# Designing a nanobody against a UPF0033 domain protein

The target is a UPF0033 domain-containing protein from a Candidatus Rokubacteria bacterium.

Target sequence: MPVVADKMIDCLGLFCPMPIVKTREALLRMEPGQVLEVTSDDPGSEADMKSWAARTGNELLEMQRNGAVFRFFVRKAR

Starting nanobody sequence: QVKLEESGGGLVQAGGSLRLSCAASGSVSSIMYQGWFRQAPGKEREFVADIFVLFGDTYYADSVKGRFTIYRDNYKNTVYLQMNSLKPEDTAVYYCNAPLWGKSPSYWGQGTQVTVSS

Structure prediction before any mutation:
């Protein structure tokens, strides 16, 4: 059941566009099939991450929310 | 608020080319993606191509890869869709679309008709 991340980045305290910028930069250095965990407290990051994953073909495997904090698990498609 | 103005549609023979334009105005710094969907009669609106405005990454539907090219003039906030090797199946109303950062729903243009005759 738990999704296992290969890499983690911390975007707490960052707001748009930075959570997506950091996610893109991290995924560029990862291999296809690897999973990135992204932590964010930007309220807009849920919509931004969903839109970005849909466009790029990267898979948003899971989003967890605990209060104001989101944890996204994104699998690099290519 | 974002306003999208499309142009460039028309009638063209199969194998021909057209270039669509979509100029964005208003709160353009809020645009995350700018690009194109299309809708043929009796069909669902489908994604064609768009650009991630911040970095310029481009994305294409499989049905148009190698034939259509999308590019953006960042100074004019305008995207262009160069459509080559057009087929009758490309006949549709083409809509400019601009999803915004942190917002839903996205903005849409009025649509421009593209008709490809055999």
């Amino acid at each position: 059941m738990p999704v296992v991340a290969d890499k983690m980045i911390d975007c707490l305290g960052l707001f748009c566009p930075m959570p997506i910028v950091k996610t893109r930069e991290a995924l560029l250095r990862m291999e296809p099939g690897q999973v990135l965990e992204v932590t964010s407290d930007d309220p807009g990051s849920e919509a931004d991450m969903k839109s970005w994953a849909a466009r790029t073909g990267n898979e948003l495997l899971e989003m967890q929310r605990n209060g104001a904090v989101f944890r996204f698990f994104v699998r690099k498609a290519r | 608020q974002v306003k999208l103005e499309e142009s460039g549609g028309g009638l063209v023979q199969a194998g021909g080319s057209l270039r669509l334009s979509c100029a964005a105005s208003g709160s353009v710094s809020s645009i995350m993606y700018q690009g194109w969907f299309r809708q043929a009669p009796g069909k669902e609106r489908e994604f064609v191509a768009d650009i991630f405005v911040l970095f310029g990454d481009t994305y294409y539907a499989d049905s148009v890869k190698g034939r259509f090219t999308i590019y953006r003039d960042n100074y004019k906030n305008t995207v262009y869709l160069q459509m080559n090797s057009l087929k009758p199946e490309d006949t549709a109303v083409y809509y400019c679309n601009a999803p915004l950062w942190g917002k839903s729903p996205s903005y849409w243009g009025q649509g421009t008709q593209v008709t490809v005759s055999s």

The site on the target is mostly helical, comprising Ile20, Val21, Arg24, Gly44, Ala47, Asp48, Ser51, Trp52, Arg55 and Thr56, along with loop residues Cys16 and Pro17. Numbering runs sequentially along each chain, without an antibody scheme.

All structures and binding changes here come from computation, not laboratory measurement. Each trial makes one edit to the template, the best nanobody design so far.

## Trial 1: Phe55→Leu

Binder Phe55, in CDR2, rests against target Val21 and Arg24. What does Phe55→Leu do to binding?

Result: Nothing notable; predicted binding holds steady, and the template stays. Leucine loses Val21 but still reaches Arg24, which suggests that a smaller hydrophobic group is enough here.

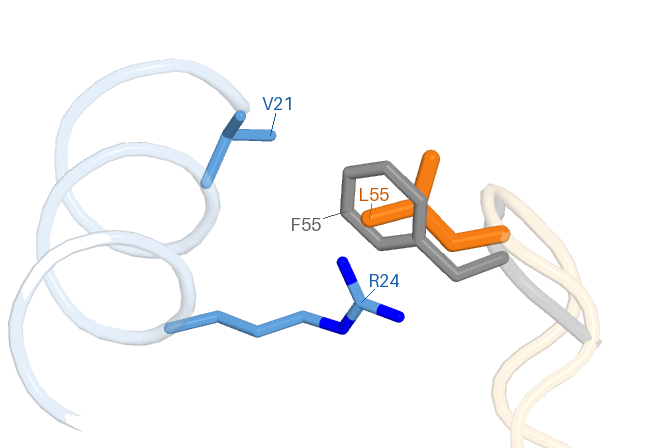
Phe55→Leu beside target Val21 and Arg24, with the old side chain gray, the new one orange and target residues blue. The close-ups each come from a single predicted structure, whose polar contacts are dashed; the text goes by what most predictions agree on, which may be fewer bonds.

## Trial 2: Gly102→Glu

The backbone of binder Gly102, in CDR3, hydrogen-bonds to target Asp48. Does Gly102→Glu help or hurt?

Result: It hurts predicted binding, so glycine stays. The variant has no reliable modelled placement. A likely cause is repulsion between the added carboxylate and Asp48.

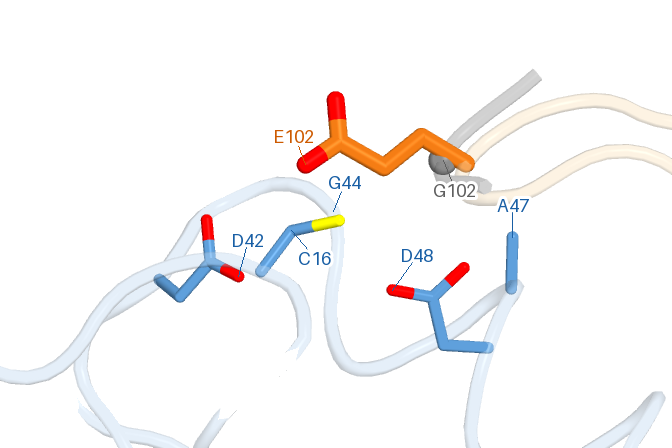
Gly102→Glu with target Cys16, Asp42, Gly44, Ala47 and Asp48.

## Trial 3: Met32→Asn

Binder Met32, in CDR1, lies against target Asp48 and Trp52. Does the Met32→Asn variant show enhanced affinity over the template?

Result: No, predicted affinity is comparable, and methionine is kept. Asparagine only grazes Asp48, and both it and binder Tyr33 are out of contact with target Trp52. Methionine's packing therefore seems dispensable in this template.

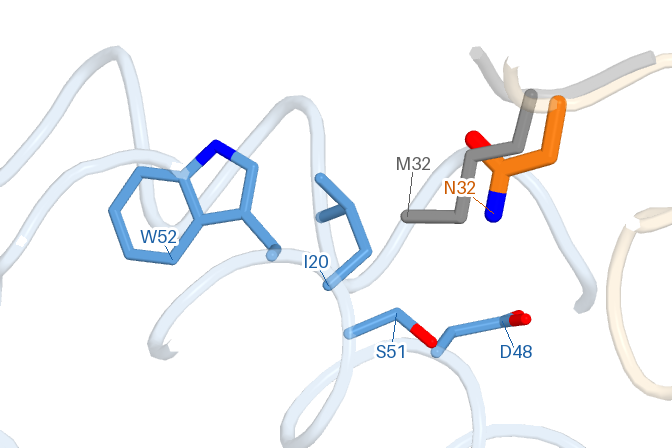
Met32→Asn with target Ile20, Asp48, Ser51 and Trp52.

## Trial 4: Pro99→Phe

Binder Pro99, in CDR3, just brushes target Ser51 and Arg55. What does Pro99→Phe do to binding?

Result: Predicted binding hardly moves, and proline stays. The ring settles against Ser51, but a small polar residue probably offers it little hydrophobic surface to bury.

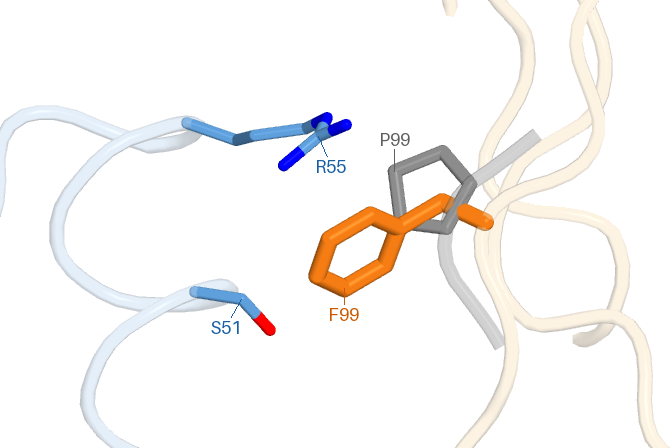
Pro99→Phe with target Ser51 and Arg55.

## Trial 5: Met32→Ile

Binder Met32 still contacts target Asp48 and Trp52. Does Met32→Ile help or hurt?

Result: It hurts in the prediction and is dropped. No dependable binding arrangement emerges. Since asparagine is tolerated, the trouble may be shape: isoleucine branches right next to the backbone, unlike methionine or asparagine.

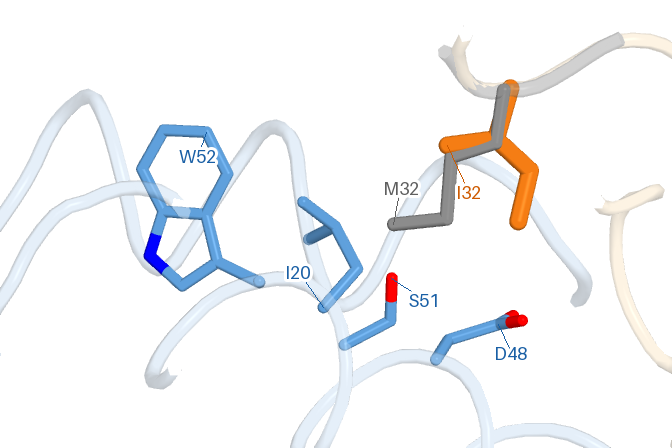
Met32→Ile with target Ile20, Asp48, Ser51 and Trp52.

## Trial 6: Asp57→Leu

Binder Asp57, in CDR2, forms a salt bridge with target Arg24. Does the Asp57→Leu variant show enhanced affinity over the template?

Result: No, predicted affinity is diminished, so aspartate stays. How the variant sits is uncertain. Leucine is similar in shape but uncharged, so the lost charge pairing is the likely cost.

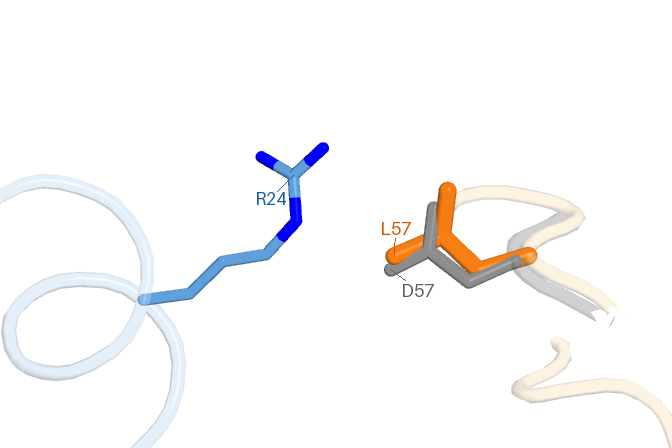
Asp57→Leu with target Arg24.

## Trial 7: Gly102→Ile

Binder Gly102 reaches target Asp48 through a backbone hydrogen bond. What does Gly102→Ile do to binding?

Result: It weakens predicted binding and is set aside, with no trustworthy placement on the target. A branched, nonpolar side chain may strain the loop or crowd Asp48 without offering it a polar partner.

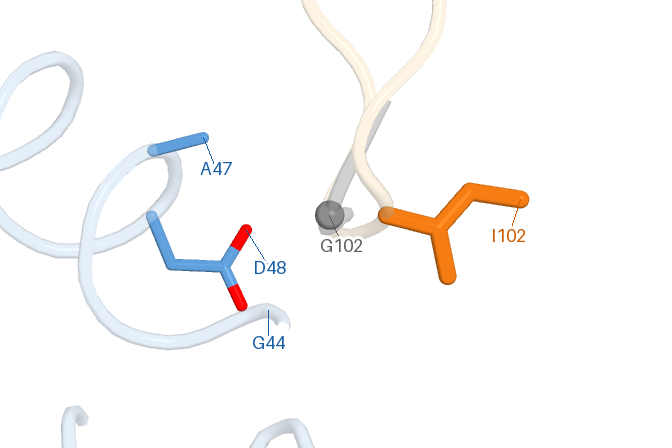
Gly102→Ile with target Gly44, Ala47 and Asp48.

## Trial 8: Asp50→Thr

Binder Asp50, in CDR2, makes a salt bridge to target Arg55. Does Asp50→Thr help or hurt?

Result: It is predicted to hurt, and the template is unchanged. The variant cannot be positioned with confidence. Threonine can hydrogen-bond but cannot balance arginine's charge, which probably matters here.

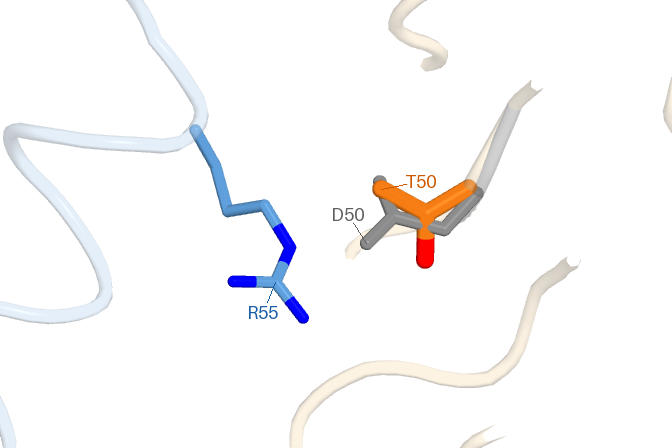
Asp50→Thr with target Arg55, the variant superimposed on the template's pose.

## Trial 9: Tyr33→Leu

Binder Tyr33, in CDR1, sits against target Trp52 and Arg55. Does the Tyr33→Leu variant show enhanced affinity over the template?

Result: Yes, predicted affinity is greatly enhanced, and this becomes the template. Leucine keeps only the Arg55 contact, and binder Phe52 loses target Ile20. However, target Arg55 gains packing from binder framework residue Phe37 and a backbone hydrogen bond with binder Asn97. Replacing the hydroxyl-tipped ring with a purely nonpolar group may let the arginine settle further into the binder.

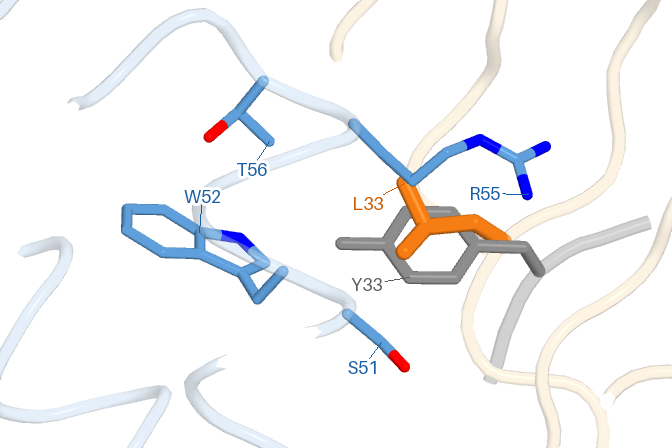
Tyr33→Leu with target Ser51, Trp52, Arg55 and Thr56.

## Trial 10: Leu33→Gly

Binder Leu33 now lies against target Arg55. What does Leu33→Gly do to binding?

Result: It weakens predicted binding, so leucine stays. Glycine makes no lasting target contact. Binder Phe52 trades target Arg24 for Arg55 and Thr56, binder Met32 loses target Trp52, and binder Phe37 loses target Arg55. The position appears to need enough bulk to support the surrounding packing.

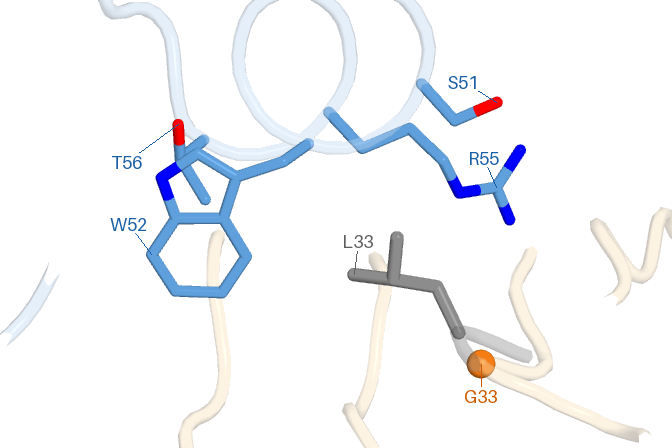
Leu33→Gly with target Ser51, Trp52, Arg55 and Thr56.

## Trial 11: Gly35→Glu

Binder Gly35, in CDR1, makes only glancing contact with target Arg55. Does Gly35→Glu help or hurt?

Result: It hurts predicted binding badly and is discarded. No reliable complex emerges. Although glutamate could in principle pair with arginine, it may fill the space Arg55 needs or repel binder Asp50.

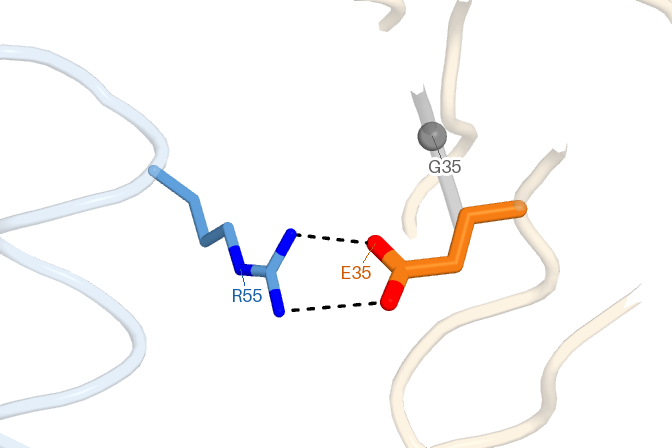
Gly35→Glu with target Arg55.

## Trial 12: Phe52→Leu

In the current template, binder Phe52, in CDR2, contacts target Arg24 and Trp52. Does the Phe52→Leu variant show enhanced affinity over the template?

Result: No, predicted affinity is sharply diminished, and phenylalanine stays. The variant's placement is uncertain. A flat aromatic ring probably suits the arginine and tryptophan surfaces better than an aliphatic group does.

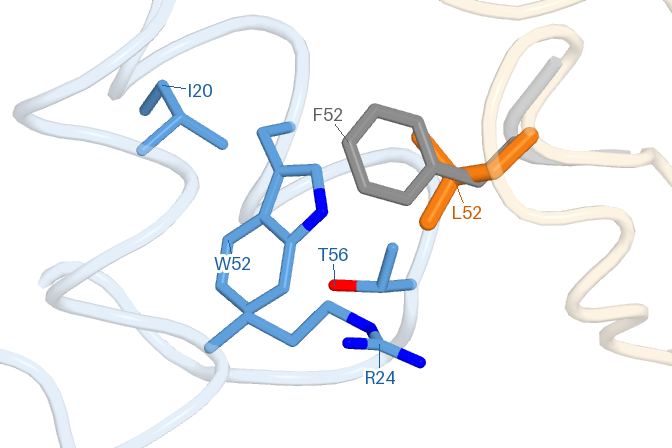
Phe52→Leu with target Ile20, Arg24, Trp52 and Thr56, the variant superimposed on the template's pose.

## Trial 13: Leu33→Phe

Binder Leu33 has target Arg55 as its packing partner. What does Leu33→Phe do to binding?

Result: It greatly strengthens predicted binding, and the variant becomes the template. Phenylalanine spans target Trp52, Arg55 and Thr56, while binder Met32 gains target Ile20. The ring seems to fill space that leucine leaves open. Because phenylalanine is tyrosine without its hydroxyl, that group was probably the starting residue's handicap.

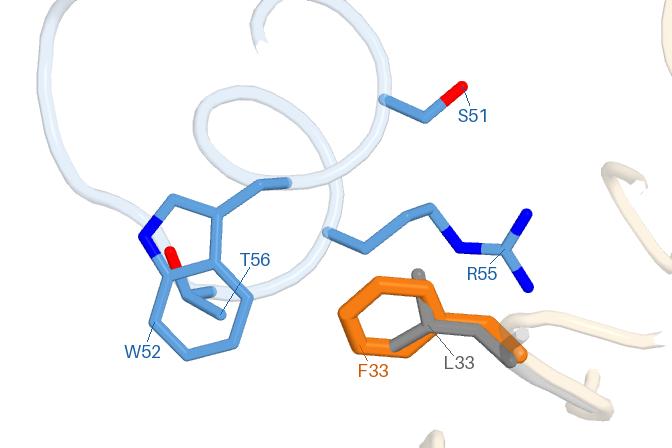
Leu33→Phe with target Ser51, Trp52, Arg55 and Thr56.

## Trial 14: Gly102→Asn

Binder Gly102 retains its backbone hydrogen bond to target Asp48. Does Gly102→Asn help or hurt?

Result: Neither, by prediction, so glycine is kept. Asparagine preserves the backbone bond, adds further hydrogen bonding to Asp48, and touches target Cys16 and Gly44. A neutral amide seems to suit this acidic neighbor better than glutamate or isoleucine, though those were tried on an earlier template. The contacts do not explain the lack of gain.

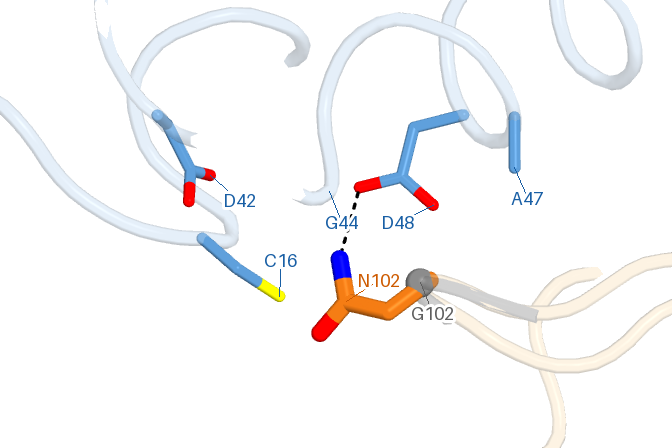
Gly102→Asn with target Cys16, Asp42, Gly44, Ala47 and Asp48.

## Trial 15: Asn97→Trp

Binder Asn97, in CDR3, hydrogen-bonds with target Arg55, partly through backbone atoms. Does the Asn97→Trp variant show enhanced affinity over the template?

Result: No, predicted affinity is diminished, and asparagine stays. Tryptophan and binder Phe47 both lean on target Arg55, but the hydrogen bonds at position 97 disappear, as does packing from binder Phe37 and Asp50. Binder Met32 also loses target Ile20. The large ring likely disturbs the arginine's close-fitting surroundings.

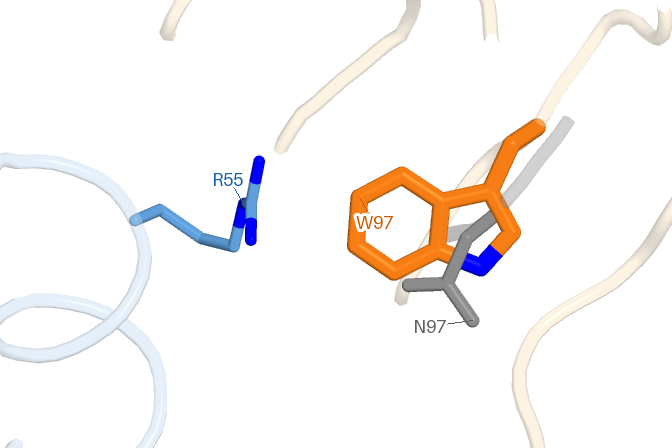
Asn97→Trp with target Arg55.

## Trial 16: Phe52→Val

Binder Phe52 rests against target Arg24 and Trp52. What does Phe52→Val do to binding?

Result: It weakens predicted binding and is not adopted. Valine keeps target Trp52 but loses Arg24. Binder Phe55 gains target Trp52, while binder Pro99 loses target Ser51. As with leucine, the missing aromatic ring is the likely cause; the two were tried on different templates, so their penalties are not directly comparable.

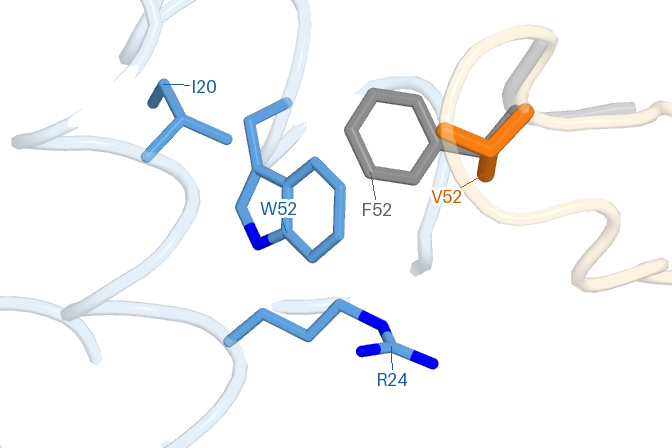
Phe52→Val with target Ile20, Arg24 and Trp52.

## The final design

The best design comes from trial 13 and differs from the start only by Tyr33→Phe, reached by way of leucine. It is predicted to bind far better than the starting nanobody, with a confidently modelled interface.

Final sequence: QVKLEESGGGLVQAGGSLRLSCAASGSVSSIMFQGWFRQAPGKEREFVADIFVLFGDTYYADSVKGRFTIYRDNYKNTVYLQMNSLKPEDTAVYYCNAPLWGKSPSYWGQGTQVTVSS

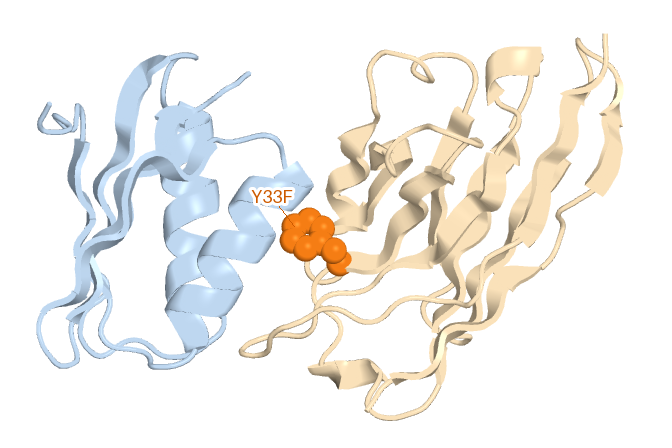
The whole final complex, with the target pale blue, the binder pale orange and the side chain that differs from the start as orange spheres.

## What this target wants from a binder

The predictions favor a close-fitting pocket around target Arg55. The binder supplies a negative charge at Asp50, hydrogen bonding at Asn97, and packing from Phe33, Phe37 and Pro99. Position 33 does best with a nonpolar aromatic ring that also reaches target Trp52 and Thr56. Crowding this pocket with glutamate at 35 or tryptophan at 97 is disfavored.

Around target Arg24, the predictions favor a salt bridge from binder Asp57 and an aromatic ring at binder position 52, which also meets target Trp52. Neutral replacements for Asp50 or Asp57 fare worse, as do aliphatic replacements for Phe52.

Near target Asp48, binder position 102 accepts glycine or asparagine, while glutamate and isoleucine are best avoided. On the starting design, binder position 32 tolerates asparagine but not isoleucine, 55 tolerates leucine, and 99 tolerates phenylalanine, all without predicted gain.

Binder Trp101 covers target Cys16, Pro17, Ile20 and Asp48, with binder Leu54 on target Pro17 and binder Tyr59 on target Thr56. These positions, like binder Phe37, belong to the modelled interface but were never edited, so their preferences remain untested.